# Nanobody replacements against a Sphingobium LysR regulator

The target was a LysR family transcriptional regulator from Sphingobium, possibly just one domain of it.

Target sequence: MQLLHDFRPNYFGDAMRKKVPEAPNPRPPIRQFNAGWLESFLKVAETRHFTQASEALGWHRSNVKRDIMALEKWLGRVLFYDHVSLRLTDDGKIFQSDAVKMLDLLKQSRAPIRTPAK

The site centered on a target loop running from Gly76 to Thr89, flanked by helical residues including Phe50, Ile68, Glu72, Lys73, Asp90 and Asp91.

Starting nanobody: QVQLQESGGGLVQAGGSLRLSCAASGRTSSIKIVGWFRKAPGKEREFVAAILWSSGSTYYADSVKGRFAFSRDNAKNTVYLQMNSLKPEDTAVYYCVARNEYGMGLVDEDKYKYWGQGTQVTVSS

Co-folded model of the target and the binder:
């Protein structure tokens, strides 16, 4: 079991050394995360167009744009190469899959029964 | 106000390597994204690579992906572009750039407020 270590070693002592590159700023706390950012991101990724995403969400285009900027800041990742074509970066493709899972889990957590119904 | 100073350009044979440096000074706490653009003779300026300052995440144009590696020295306000497997098509003036805003898109040069003077990279065949 690798657990959270490997580590390894000089493990007790400070063995852990360098696992993660140092970031210049601390990451924003989880409490700053807004699940609405996921909805804006996923709709923009689906439609590839800010106005169409805004219309589908019922949300002003500037708010959709602001949600994506806030999401990128919170993640520490850039999700789109280009705001005209809206082509996803590799981080954007990975996060798209993660964002779908997150929203699905939120929907499941609100359901009273976890087993499929007829 | 931010100043950017490039160094490390020069002449190299195809297949060779160079490392570009860009030192940032001034009000650098406002920087969110640092990147590289290049201008080759007869071509438009184009995006090469970017690094997100907060996390160190890196992004590359398709033409350099796998050959170039962008990194940051966490003890200094300096970034590096390691350029390996250089081709004559990589010949250009390389510009270090920076911007103060998160945003969608890395490739729009108009979003970058700060520009270095440029450093020449020449790859001979």
């Amino acid at each position: 079991m690798q657990l959270l270590h490997d580590f390894r070693p000089n493990y007790f002592g400070d063995a852990m050394r360098k696992k993660v590159p140092e970031a210049p700023n601390p990451r924003p706390p989880i409490r700053q995360f807004n699940a609405g950012w996921l909805e804006s991101f996923l709709k923009v990724a689906e439609t590839r167009h800010f106005t169409q995403a805004s219309e589908a969400l019922g949300w002003h285009r500037s708010n959709v744009k602001r949600d994506i900027m806030a999401l990128e800041k919170w993640l520490g990742r850039v999700l789109f190469y280009d705001h005209v074509s809206l082509r996803l970066t590799d981080d954007g493709k990975i996060f798209q899959s993660d964002a779908v899972k997150m929203l699905d889990l939120l929907k499941q957590s609100r359901a009273p029964i976890r087993t499929p119904a007829k | 106000q931010v100043q950017l100073q490039e160094s490390g350009g020069g002449l190299v044979q195809a297949g060779g390597s160079l490392r570009l440096s860009c030192a940032a000074s001034g009000r650098t706490s406002s920087i969110k994204i640092v990147g590289w653009f290049r201008k080759a003779p007869g071509k438009e300026r184009e995006f090469v690579a970017a690094i997100l300052w907060s996390s160190g995440s890196t992004y590359y144009a398709d033409s350099v992906k796998g050959r170039f590696a962008f990194s940051r020295d966490n003890a200094k306000n300096t970034v590096y572009l390691q350029m390996n497997s250089l081709k004559p098509e990589d010949t250009a003036v390389y510009y270090c750039v920076a911007r103060n805003e998160y945003g969608m898109g890395l490739v729009d040069e108009d979003k970058y407020k700060y520009w270095g003077q440029g450093t020449q990279v020449t790859v001979s065949s």

Both chains are numbered sequentially, without an antibody numbering scheme. Every structure and binding effect described here is a computational prediction, not a measurement. Each variant was compared with the parent sequence, the best design up to that point. Replaced residues belong to the nanobody, and their contact partners to the target.

## Leu52Gln + Leu106Phe

Leu52Gln + Leu106Phe was expected to give a much weaker binder. Leu52 in CDR2 had rested against Gly76, Arg77 and Val78, while Leu106 in CDR3 lay against Val78 and Tyr81. The variant could not be placed reliably. Added polarity or added bulk may have spoiled the fit around Val78.

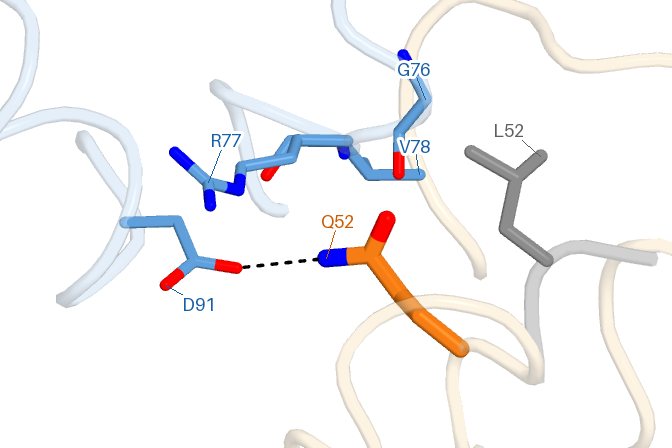
Leu52Gln near target Gly76, Arg77, Val78 and Asp91, with the old side chain gray, the new one orange and the target's residues blue. Dashes in these pictures mark polar contacts in a single prediction; the text follows the consensus of the predictions, so the two can differ.

## Ser55Tyr

Ser55Tyr left predicted binding essentially unchanged. The CDR2 serine had hydrogen-bonded to the Gly76 backbone; tyrosine instead leaned on Gly76 and Arg27. The pose shifted, and a backbone bond to target Tyr81 passed from nanobody Val107 to Gly105. Gains and losses apparently balanced.

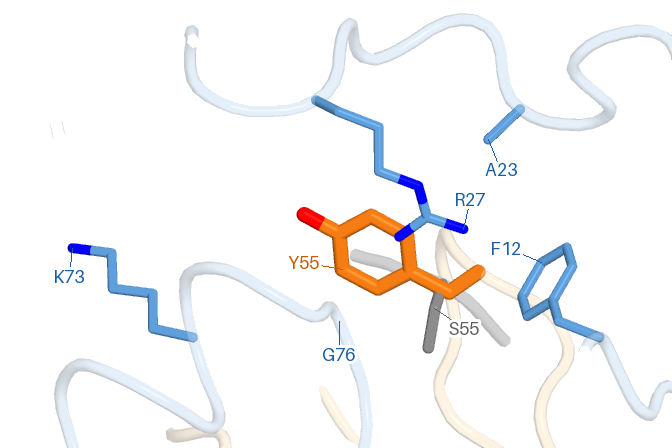
Ser55Tyr with target Arg27, Lys73 and Gly76.

## Ser55Ile + Ser57Ala

The calculation disfavored Ser55Ile + Ser57Ala. Both serines had hydrogen-bonded to the Gly76 backbone, whereas their nonpolar successors only grazed the target in a shifted pose. Giving up these bonds with little packing in return was a plausible cause.

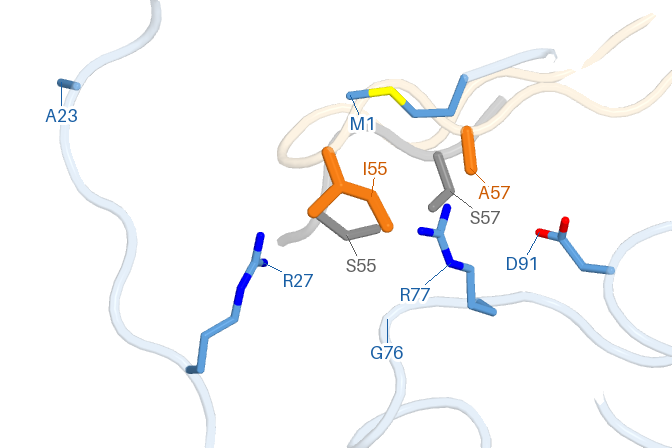
Ser55Ile + Ser57Ala near target Arg27, Gly76, Arg77 and Asp91.

## Gly105Leu + Leu106Glu

Gly105Leu + Leu106Glu was predicted to impair binding severely, and no dependable binding mode emerged. Gly105 had skimmed target residues Phe80 to His83, and Leu106 had paired its backbone with Tyr81. Leucine might have crowded that approach, or glutamate might have buried a charge against Val78.

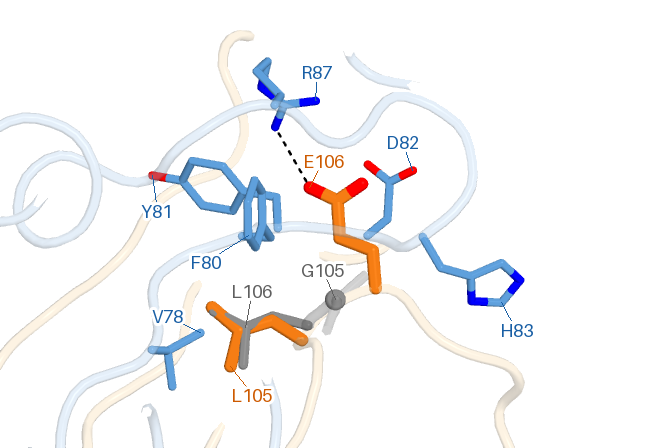
Gly105Leu + Leu106Glu beside target Val78, Phe80, Tyr81, Asp82 and His83.

## Ser54Asp + Tyr102Phe

Ser54Asp + Tyr102Phe was expected to enhance affinity, and became the parent sequence. In CDR2, aspartate turned a glancing contact with Asn25 into a hydrogen bond. In CDR3, Tyr102 had leaned on Lys73 alone, whereas phenylalanine also reached Glu72, Gly76 and Arg77, perhaps settling more easily without the hydroxyl. Nanobody Gly105 gained a backbone bond to Tyr81, although Ser57 lost its bond to Gly76. Neither replacement could be credited separately.

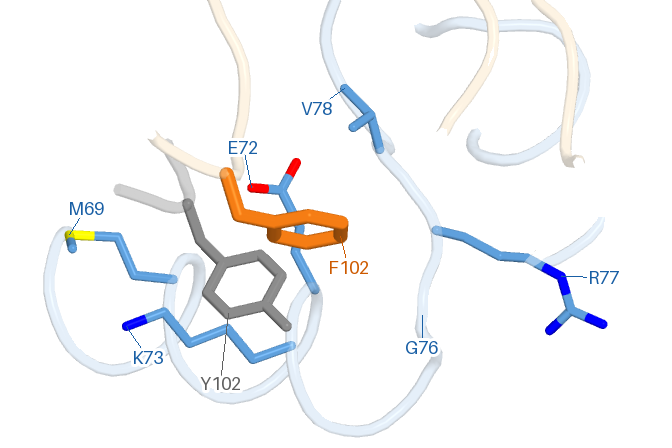
Tyr102Phe among target Glu72, Lys73, Gly76 and Arg77.

## Met104Phe

Met104Phe made no appreciable difference to predicted affinity. The CDR3 methionine had occupied a largely hydrophobic pocket formed by Phe50, Ile68, Phe80 and His83. Phenylalanine kept those partners and added target Lys65, Met69 and Glu72 as the pose shifted. The pocket seemed to accept a ring without rewarding it, and methionine stayed.

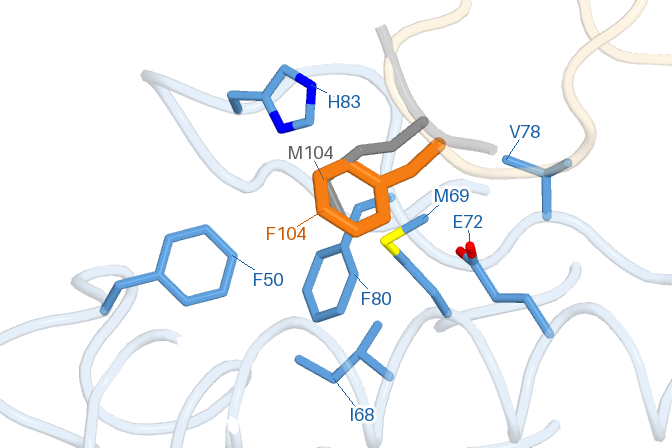
Met104Phe with target Phe50, Ile68, Phe80 and His83.

## Val107Ile

Val107Ile was expected neither to help nor to hurt. Both side chains lay against Tyr81 and Asp82, so the extra carbon found no new partner. Valine was retained in this CDR3 position.

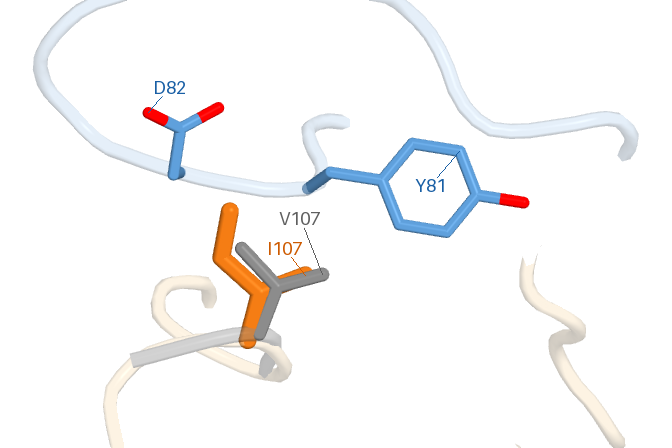
Val107Ile beside target Tyr81 and Asp82.

## Met104Ala

Met104Ala was strongly disfavored by the calculation. The pose moved, and alanine reached only His83, leaving Phe50, Ile68 and Phe80 behind. The emptied pocket suggested that methionine had been a hydrophobic anchor.

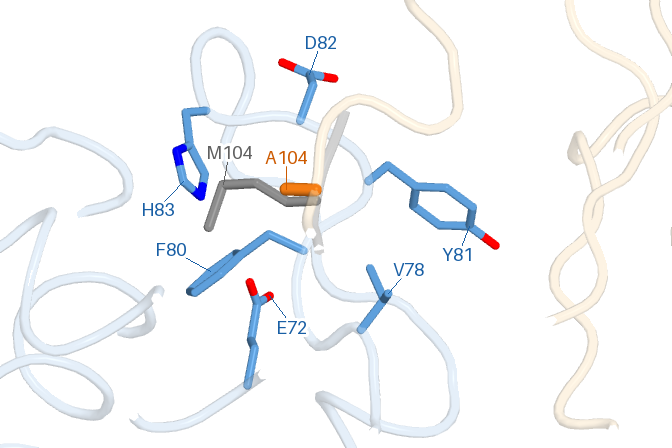
Met104Ala near target Phe80 and His83, with the old binder laid onto the new pose.

## Ser57His + Phe102His

With Ser57His + Phe102His, predicted binding stayed about level, and the parent sequence stood. His57 met Arg77 and hydrogen-bonded to Asp91, which serine had only brushed. His102 preserved phenylalanine's contacts and added hydrogen bonds to the Glu72 and Arg77 backbones. The cost of stripping water from these polar rings may have canceled the gain.

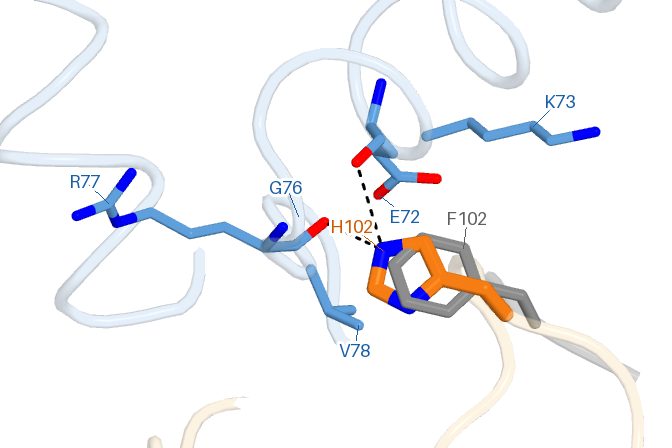
Phe102His among target Glu72, Lys73, Gly76 and Arg77.

## Met104Asn

Met104Asn was expected to reduce affinity sharply. Asparagine hydrogen-bonded to His83 but lost Phe50, Ile68 and Phe80. Alongside the alanine and phenylalanine variants, this implied that the pocket needed nonpolar bulk, for which a hydrogen bond was no substitute.

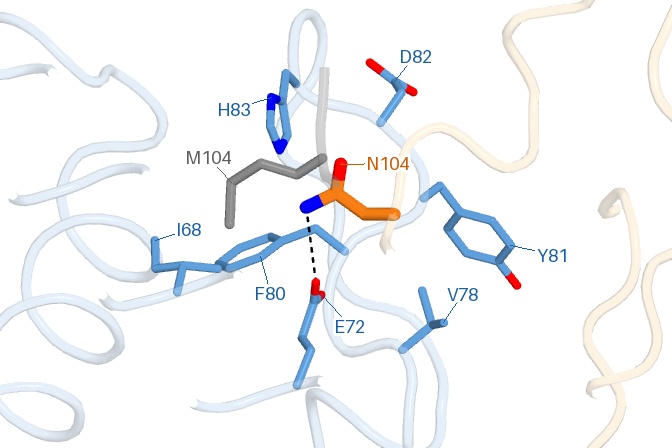
Met104Asn near target Ile68, Phe80 and His83.

## Ser57Arg

Ser57Arg was predicted to improve binding and was carried forward. Where serine had made only faint contact, arginine formed a salt bridge with Asp91 and lay along Arg77. The ion pair, which a mostly neutral histidine would not reliably supply, probably outweighed repulsion between the arginines. Nanobody Val107 also regained its backbone bond to Tyr81, while Leu52 loosened from Arg77 and Val78.

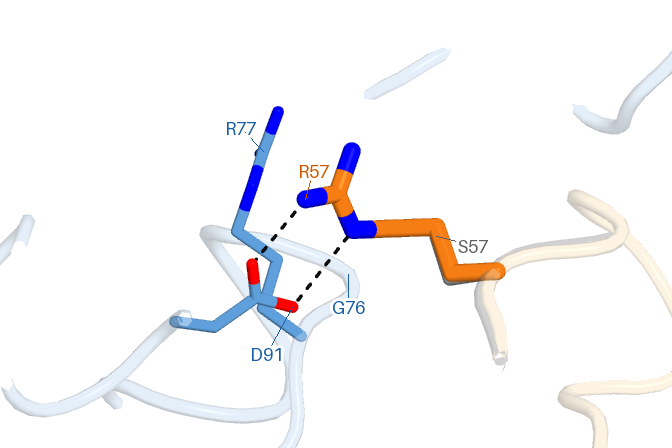
Ser57Arg with target Gly76, Arg77 and Asp91, with the old binder laid onto the new pose.

## Leu52Ile

The calculation was indifferent to Leu52Ile, so leucine remained. By now Leu52 only brushed Gly76, Arg77 and Val78, and isoleucine similarly brushed the first two. So loose a contact probably could not distinguish the isomers.

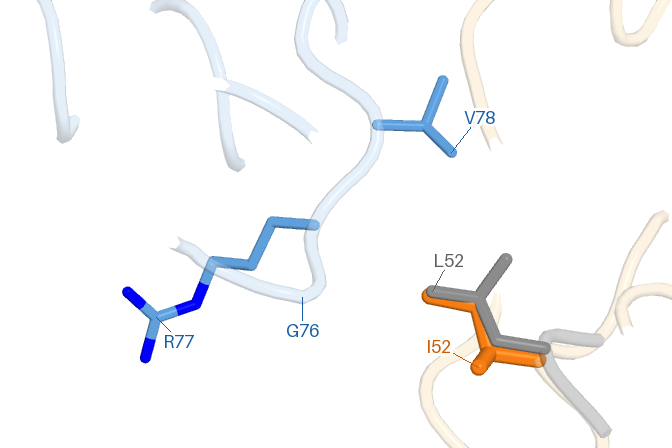
Leu52Ile near target Gly76, Arg77 and Val78.

## Gly103His

Gly103His was expected to hurt binding. The CDR3 glycine had sat lightly against Glu72 and Val78; histidine merely grazed Met69 and Glu72. The pose shifted, nanobody Phe102 lost Gly76, and Met104 lost both His83 and a backbone bond to Glu72. The added side chain seemed to unsettle its neighbors.

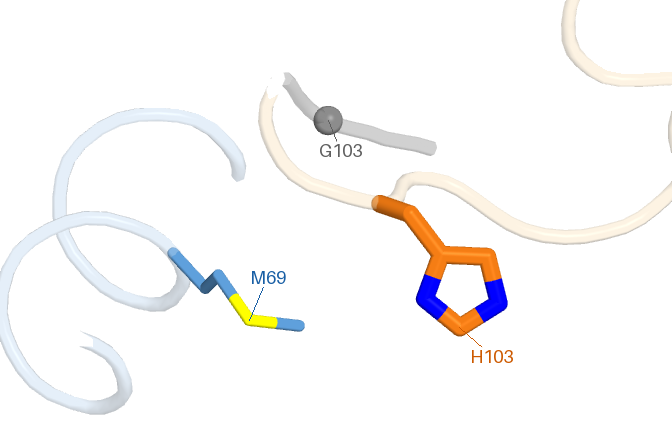
Gly103His near target Met69, with the old binder laid onto the new pose.

## Phe102Pro + Leu106Asn

Phe102Pro + Leu106Asn was predicted to impair binding greatly, and the variant's position on the target was uncertain. The pair removed both the ring against Glu72 and Lys73 and the leucine against Val78 and Tyr81. Lost packing, or proline's constraint on the backbone, could have been responsible.

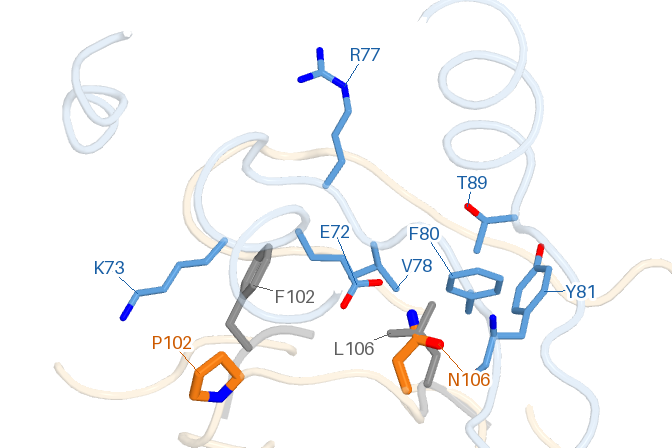
Phe102Pro + Leu106Asn near target Glu72, Lys73, Val78 and Tyr81, with the variant laid onto the earlier design's pose.

## Gly103Val

Gly103Val was expected to be a far weaker binder. Valine reached Met69, and nanobody Leu52 and Phe102 gained packing, but the backbone bonds from Met104 to Glu72 and from Gly105 to Tyr81 disappeared. As with histidine, this suggested that CDR3 relied on glycine's small size or flexibility here.

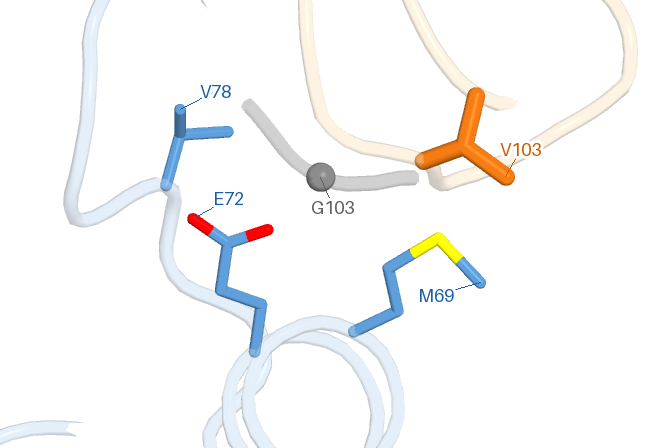
Gly103Val with target Met69, Glu72 and Val78.

## Asp108Asn

The calculation favored Asp108Asn, and it was kept. The CDR3 aspartate had made no stable contact, whereas asparagine hydrogen-bonded to Asp82 and the His83 backbone. The neutral amide presumably relieved repulsion from Asp82 while supplying a donor. In the shifted pose, nanobody Gly105 gained a backbone bond to Phe80 and Lys111 met His83, although Asp62 lost its salt bridge with Arg87.

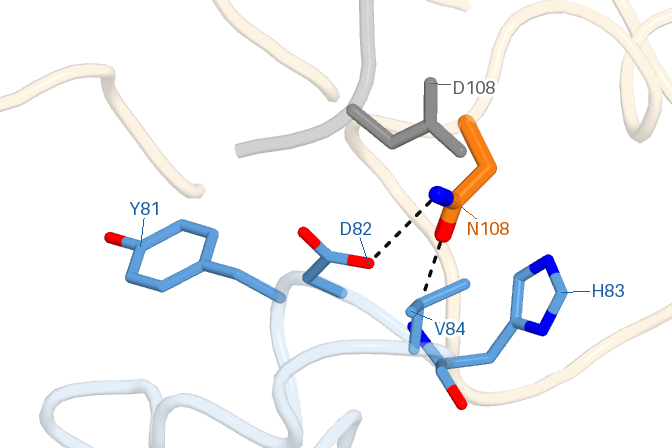
Asp108Asn beside target Tyr81, Asp82, His83 and Val84.

## The resulting design

The best design carried Ser54Asp + Ser57Arg + Tyr102Phe + Asp108Asn. It was expected to be a much stronger binder than the starting nanobody, and its interface was modelled with confidence.

Final nanobody: QVQLQESGGGLVQAGGSLRLSCAASGRTSSIKIVGWFRKAPGKEREFVAAILWDSGRTYYADSVKGRFAFSRDNAKNTVYLQMNSLKPEDTAVYYCVARNEFGMGLVNEDKYKYWGQGTQVTVSS

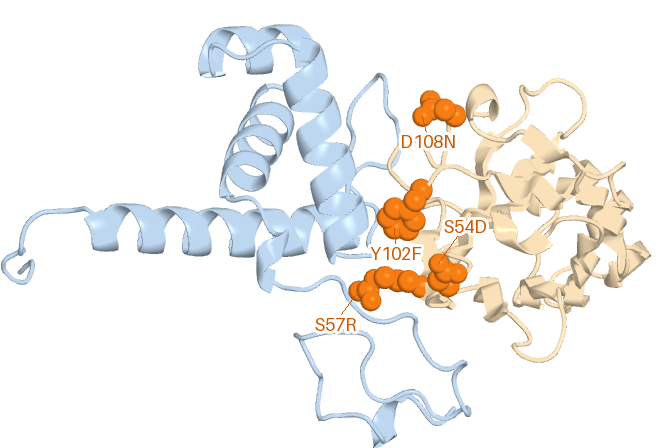
The whole final complex, with the target pale blue, the binder pale orange and the side chains that differ from the start as orange spheres.

## What this target wants from a binder

The predictions favored a CDR3 whose residues 105 to 107 pair backbone to backbone with target Phe80 and Tyr81. Binder position 104 needed a large hydrophobic side chain, methionine or phenylalanine, for the pocket by Phe50, Ile68 and Phe80. A ring suited position 102, against Glu72 and Lys73, and valine or isoleucine served at 107.

Around this core, the calculation favored arginine at 57 facing target Asp91 and a neutral amide at 108 facing Asp82. Asp54 arrived only alongside Phe102 and was not among the final interface contacts. Binder Tyr59 against Val78 and Asp91, the Tyr60 backbone against Tyr81, and Lys65 against Asp90 appeared in both the starting and final interfaces but were never varied.

The predictions argued against small or short polar residues at 104, replacing Gly103 with histidine or valine, and making 55 and 57 nonpolar together. Gly105 and Leu106 looked safest left alone, although they were changed only within double replacements. Extra contacts alone did not ensure better predicted affinity, especially when they cost CDR3 its backbone hydrogen bonds.